Student: The target is a DNA-binding protein from Actinomycetes.

Target sequence: MADSELIQQVAATTGLSPAEAARVVDDVLAFYGETVEEFVRRRHGQMQTYGARNAEIFATLAAEIRQRRVAAPELSERQLRRMIYG

Starting binder: DDDDEGSPEGRRARRIFAAVMQVLLLFGDLPPPEFAEALYRLARRRGVARPTMRRLRRAVEEARASGLDPEIAERLEAILSDDEFRRAFERAQ

Folding the sequences together gives this model.
């Protein structure tokens, strides 16, 4: 959930209502999550095609996501499992 | 399409563009082409008028007039002037 201070700052500098500003903040958060989720899903499928074992897959995904540090949200193993298994 | 600047829909679109750009800067240092694609994708999700370069520049100007930190405004203006941003933004159209 987005920080209320951020929501208020966005609303104040744009003229959006607080509700609209919150929607924009949530959309950006979801975009970053979807971008990382799309990468995770694709790489997992590729590594399974090569016969990689799950432990290797998770270690590799974690390393690749860290190399994307600028654009990626902070993720735990639990979040990665959720992206892969639903 | 370019003449919607004074309409309620045009003003709302520019407010959305300014909000998206500010929040994208906060979350990271996306390279200009990726910033452009993220901005376009997020604007399309909101169902507002298409973001054009003129509308984006106007949005930053209006946010600056409404109190946006000048350093943030300058960073956004630099992104909007970047050639890789403009090319990627035009391709996304």
């Amino acid at each position: 959930m987005a920080d209320s201070e951020l929501i208020q700052q966005v609303a104040a500098t744009t003229g959006l209502s607080p509700a609209e500003a919150a929607r924009v903040v949530d959309d950006v958060l979801a975009f970053y999550g979807e971008t990382v989720e799309e990468f995770v899903r694709r790489r997992h499928g590729q590594m399974q095609t090569y016969g990689a074992r799950n432990a290797e897959i998770f270690a590799t995904l974690a390393a690749e996501i860290r190399q994307r540090r600028v654009a990626a949200p902070e993720l735990s193993e639990r979040q990665l499992r959720r992206m892969i298994y639903g | 399409d370019d003449d919607d600047e004074g309409s309620p829909e045009g003003r709302r679109a520019r407010r959305i563009f300014a909000a998206v750009m500010q929040v994208l800067l906060l979350f990271g240092d996306l390279p200009p082409p990726e910033f452009a694609e993220a901005l376009y994708r997020l604007a399309r999700r909101r169902g507002v008028a298409r973001p054009t370069m003129r509308r984006l520049r106007r949005a930053v100007e209006e946010a600056r007039a409404s109190g946006l930190d000048p350093e943030i405004a300058e960073r956004l203006e630099a992104i909007l002037s970047d050639d890789e941003f403009r090319r990627a933004f035009e391709r996304a159209q």

Tutor: All structures and outcomes here are computed predictions, with no binding measured.

Student: For the first round, tell me what Arg15Met + Phe27Leu in the binder does to affinity.

Tutor: Raises it, by prediction, making this the current lead. Both edits sit in helix 1. Met15 lies against target Thr14, Gly15 and Leu16 as arginine did, but without a charge. Leu27 keeps phenylalanine's contact with target Leu29 and trades target Tyr32 for Leu6. Both may suit these largely nonpolar patches, though their effects can't be separated.

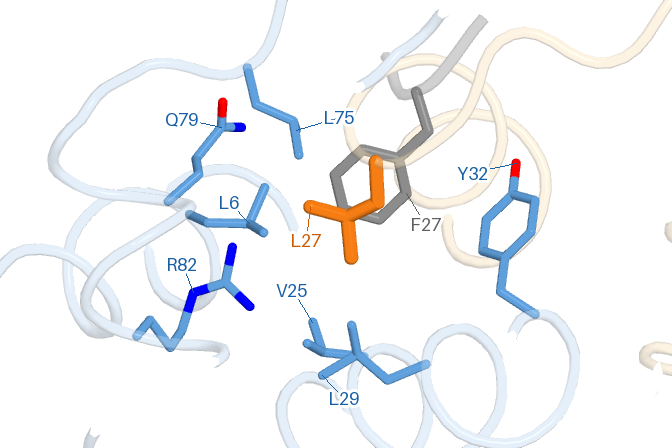
Phe27Leu near target Leu6, Leu29 and Tyr32, with the old side chain gray, the new one orange and target residues blue. Dashes in these pictures mark polar contacts in a single prediction; only those that persist from model to model count as bonds in the text.

Student: Is Asp29Ile + Glu34Leu harmful or helpful?

Tutor: Very harmful, in the model. Loop residue 29 only grazed the target and still does, while residue 34 in helix 2 has no stable partner either way. The binder shifts, and its Leu27 leaves target Leu6. The local contacts don't explain so large a loss.

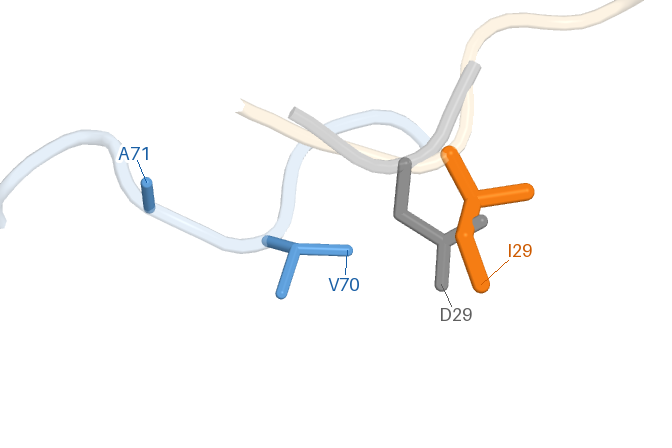
Asp29Ile with target Val70 and Ala71.

Student: If the binder carried Ala19Gly + Leu26Gln, would binding get stronger?

Tutor: No, predicted binding stays about the same, so the current lead stands. Glycine loosens alanine's contact with target Val24, while Gln26 settles against target Leu6, which leucine only brushed. Binder Asp29 also gains a salt bridge to target Arg69. The gains and losses may cancel.

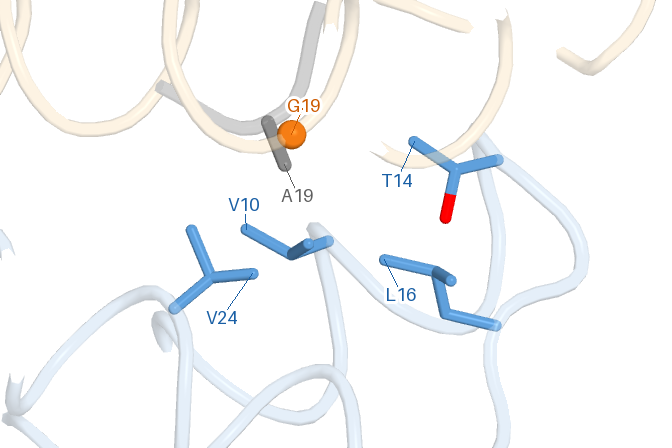
Ala19Gly with target Val10, Thr14, Leu16 and Val24.

Student: Verdict on Glu34Asp + Leu42Gln?

Tutor: Detrimental, as modelled. Residue 34 still has no partner. In helix 2, Leu42 rested on target Asp27 and Phe31, whereas glutamine meets target Val28 instead. A polar amide may be a poor substitute beside that aromatic ring.

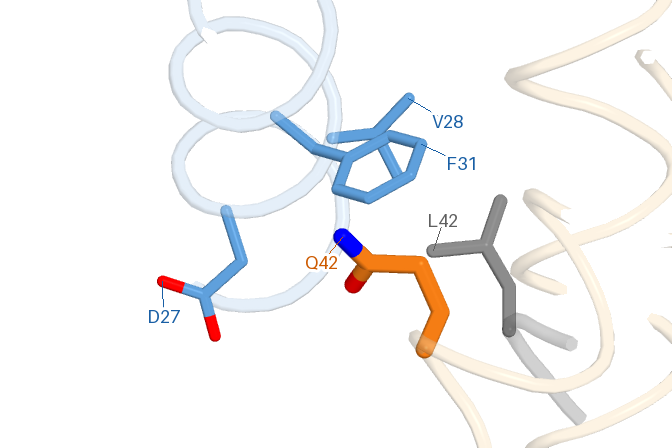
Leu42Gln with target Asp27, Val28 and Phe31.

Student: Briefly: Leu24Phe + Arg46Glu and binding?

Tutor: They are predicted to impair it. Phe24 adds target Phe31 to leucine's contacts but loses the backbone hydrogen bond to target Tyr32. Loop residue Arg46 paired with target Asp27 while sitting near the positive target Arg23. Glutamate swaps those roles, so a like-charge neighbour remains.

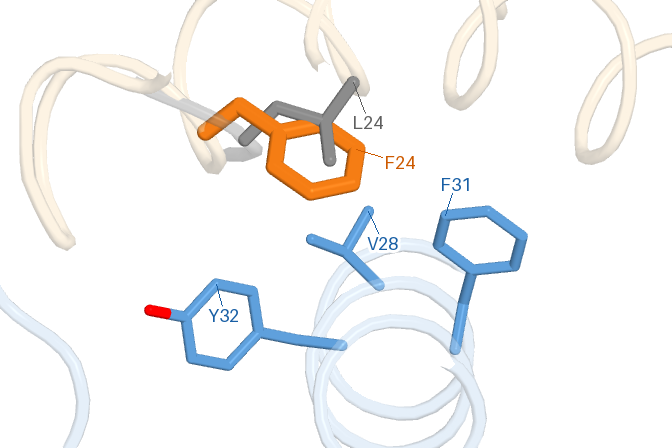
Leu24Phe with target Val28, Phe31 and Tyr32.

Student: Tell me what Gln22Glu + Leu42Phe does to affinity.

Tutor: Lowers it, the model suggests. Glu22 keeps the hydrogen bond to target Thr13, adds one to target Gln9 and touches target Val10. Phe42 retains leucine's partners and adds target Val28. These richer contacts don't account for the decline.

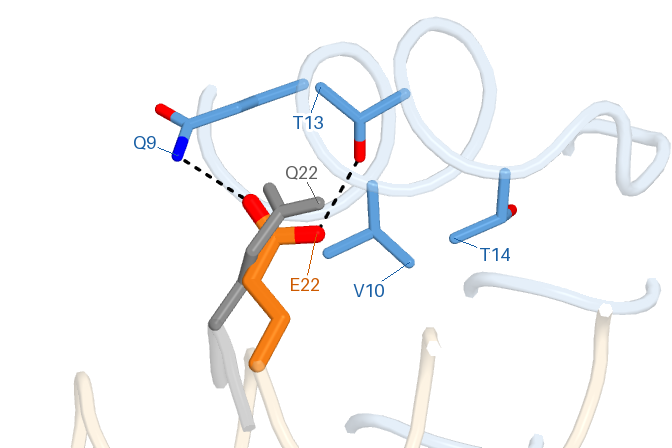
Gln22Glu with target Gln9, Val10, Thr13 and Thr14.

Student: Is Ile16Lys + Leu24Phe harmful or helpful?

Tutor: Severely harmful, by prediction. Phe24 again gives up the hydrogen bond to target Tyr32. Lys16 touches target Leu16 as isoleucine did, but brings a charge to a hydrophobic contact. That may be why this round fares worse than the earlier one with Phe24.

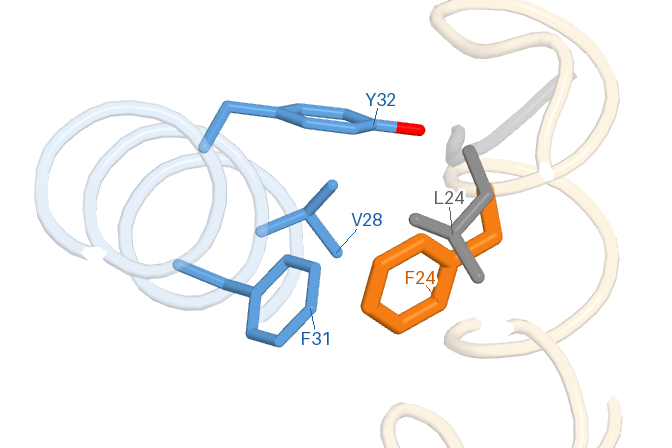
Leu24Phe beside target Val28, Phe31 and Tyr32.

Student: With Ala18Ile + Arg46Asp, would binding get stronger?

Tutor: No, it is expected to weaken. Ile18 rests on target Thr14, which alanine hardly reached, but the short Asp46 loses arginine's salt bridge to target Asp27. Binder Ile16 also leaves target Leu16, and binder Ser66 and Leu68 leave target Thr13. Those losses may outweigh the gains.

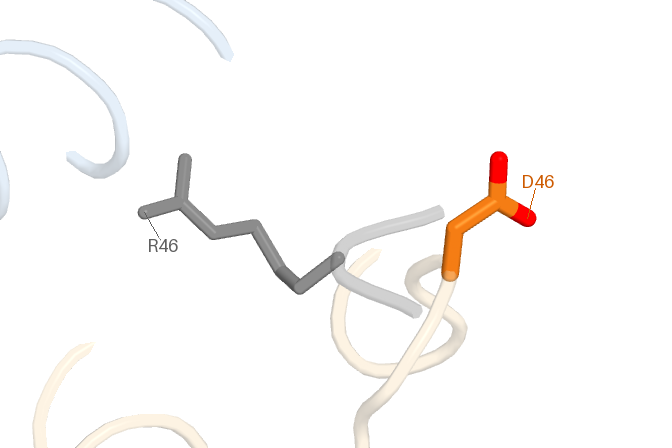
Arg46Asp, with the old binder laid onto the new pose and no target residue close enough to draw.

Student: Verdict on Ala38Tyr + Ser66Glu?

Tutor: Detrimental, in the prediction. Tyr38 keeps alanine's contact with target Phe31 and hydrogen-bonds to the backbone of target Asp27. In helix 3, Glu66 nearly loses serine's contact with target Thr13. The binder shifts, perhaps to fit the bulky ring, and its hold on target Tyr32 and Leu6 loosens.

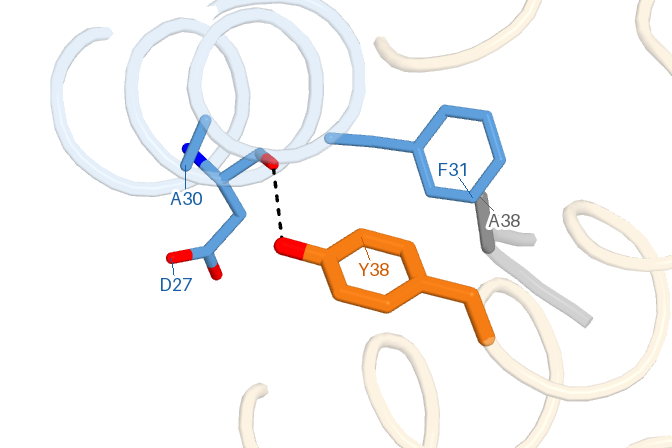
Ala38Tyr with target Asp27, Ala30 and Phe31, the old binder laid onto the new pose.

Student: Briefly: Met15Arg + Ala18Gly and binding?

Tutor: Little predicted effect, so neither is kept. Arginine covers target Thr14, Gly15 and Leu16 just as methionine does, suggesting that either long side chain serves. Gly18, like alanine, only skims target Thr14.

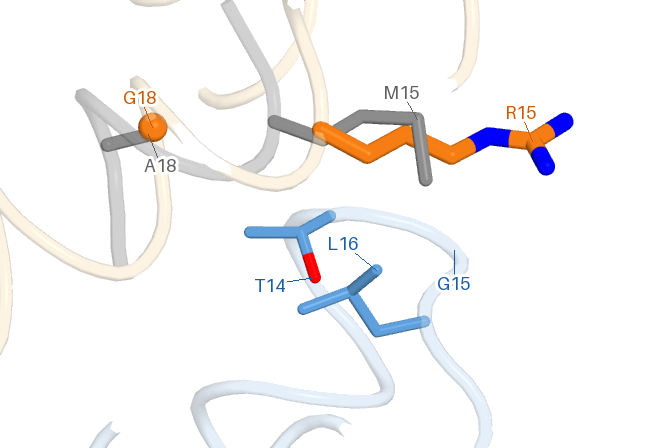
Met15Arg + Ala18Gly with target Thr14, Gly15 and Leu16.

Student: Tell me what Leu26Thr + Leu30Glu does to affinity.

Tutor: Leaves computed affinity about unchanged, and the current lead stays. Thr26 meets target Leu6 more fully than leucine did. In the loop, Glu30 still lies against target Tyr32, presumably using the nonpolar stem of its side chain.

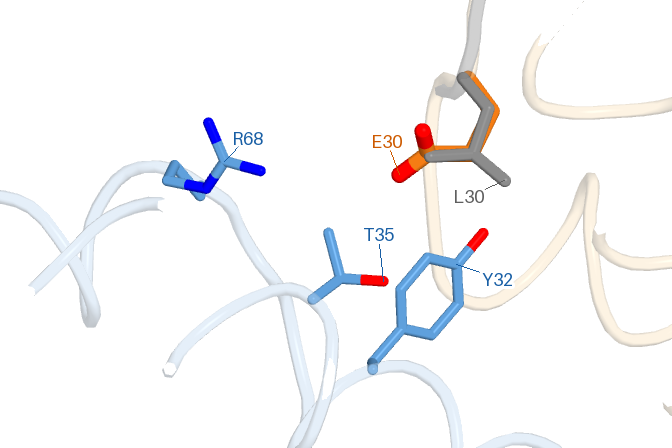
Leu30Glu with target Tyr32, Thr35 and Arg68, the old binder laid onto the new pose.

Student: Is Ala19Val + Leu26Tyr harmful or helpful?

Tutor: Very harmful, as modelled. Val19 reaches beyond target Val24 to Val10 and Thr14, while Tyr26 leans on target Leu6 and hydrogen-bonds to target Asp3. However, binder Leu24 loses its hydrogen bond to target Tyr32, and binder Leu27 leaves target Leu6. The added bulk may keep helix 1 from seating well.

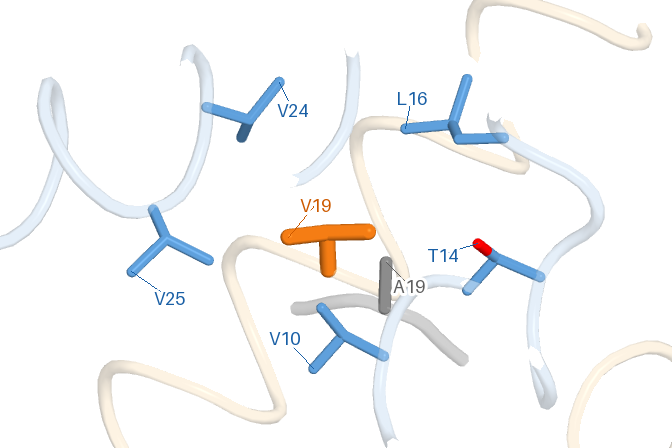
Ala19Val with target Val10, Thr14, Leu16, Val24 and Val25.

Student: If the binder carried Val23Ala + Arg46Pro, would binding get stronger?

Tutor: Yes, it is predicted to, and this becomes the current lead. Ala23 gives up target Val25 but keeps Val28, and binder Val20, Leu26 and Leu27 now rest on target Val24, Leu6 and Val28, respectively. A smaller side chain may let the helix settle closer. Pro46 drops both the salt bridge to target Asp27 and the like-charge encounter with target Arg23. Either edit could be responsible.

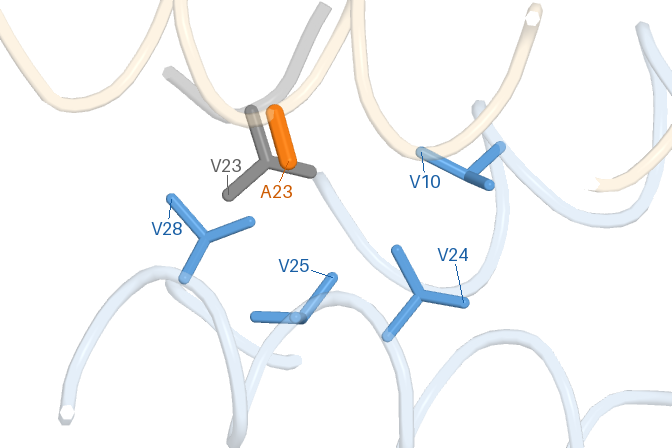
Val23Ala with target Val10, Val24, Val25 and Val28.

Student: Verdict on Leu30Gly + Pro31Met?

Tutor: Detrimental, the model says. Glycine removes the side chain that lay on target Tyr32, and Met31 loses proline's faint touch on target Arg69. The binder shifts, its Leu24 leaving target Phe31 and its Leu27 leaving target Tyr32. Adding glycine while removing proline may make the loop too flexible.

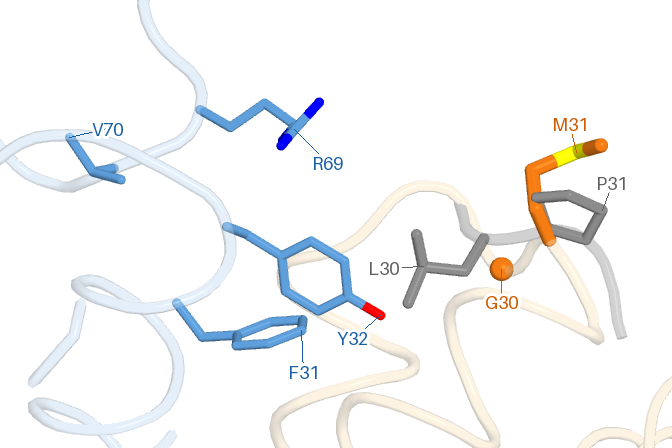
Leu30Gly + Pro31Met with target Phe31, Tyr32, Arg69 and Val70.

Student: Briefly: Met15Arg + Pro46Arg and binding?

Tutor: No real effect is predicted, so the current lead holds. Arg15 stays on target Thr14 and Leu16, adding a hydrogen bond to the former's backbone. Arg46 pairs with target Asp27 in place of binder Arg45, and again sits near target Arg23. This hints that Ala23 mattered more than Pro46 in the earlier gain, though it doesn't isolate either.

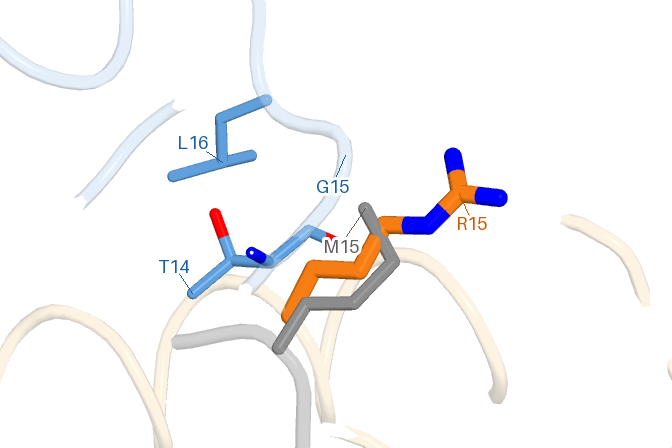
Met15Arg with target Thr14, Gly15 and Leu16.

Student: Tell me what Met21Leu + Ser66Ala does to affinity.

Tutor: Leaves it much the same, by prediction, and neither is kept. Residue 21 has no lasting target contact in either form. Ala66 meets target Thr13 as serine did, so the hydroxyl seems dispensable.

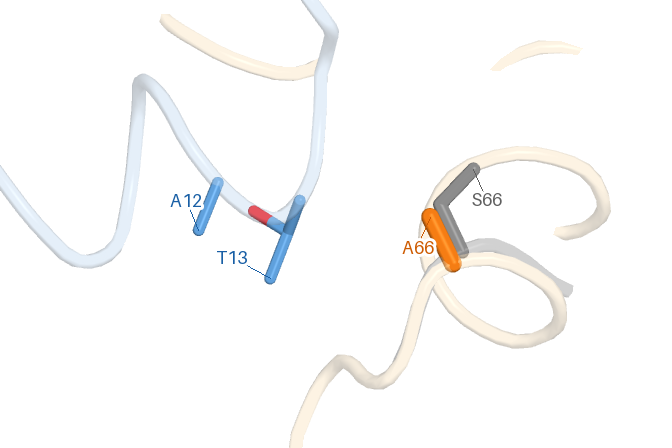
Ser66Ala with target Ala12 and Thr13.

Student: Which design is best overall?

Tutor: The one carrying Arg15Met + Val23Ala + Phe27Leu + Arg46Pro. It is predicted to be far better than the start, with a confidently modelled interface.

Final binder: DDDDEGSPEGRRARMIFAAVMQALLLLGDLPPPEFAEALYRLARRPGVARPTMRRLRRAVEEARASGLDPEIAERLEAILSDDEFRRAFERAQ

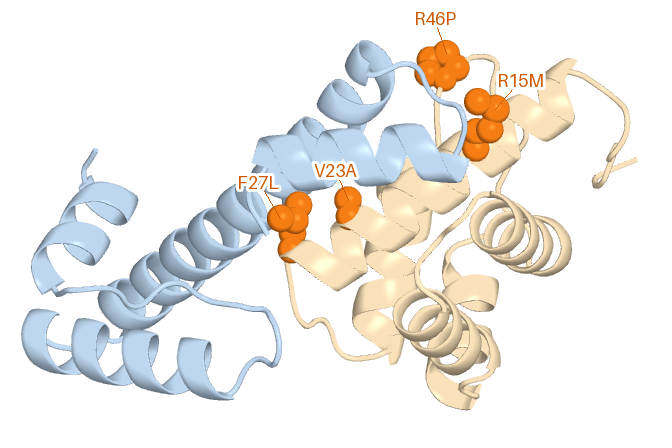
The whole final complex, with the target pale blue, the binder pale orange and side chains that differ from the start as orange spheres.

Student: What does this target want from a binder?

Tutor: The predictions favor a closely seated, mostly nonpolar helix 1 against target Leu6, Val24, Val28, Leu29 and Tyr32. Because edits came in pairs, each preference is an inference. On the binder, they point to small residues at 19 and 23, leucines at 24 and 27, and a side chain at 30 that reaches target Tyr32. Binder Ala38 and Leu42 cover target Phe31, while binder Gln22 and a small residue at 66 meet target Thr13. Binder Arg12 and Arg45 pair with target Glu20 and Asp27, though neither arginine was varied. Binder position 15 accepts methionine or arginine, and 26 tolerates modest polar residues.

The predictions disfavor extra bulk at binder positions 19, 24 and 38, lysine at 16, glutamine or phenylalanine at 42, acids at 46, hydrophobic replacements for the acids at 29 and 34 together, and a loosened loop at 30 and 31. They favor preserving the fit around target Tyr32 and Leu6 over adding contacts with larger side chains.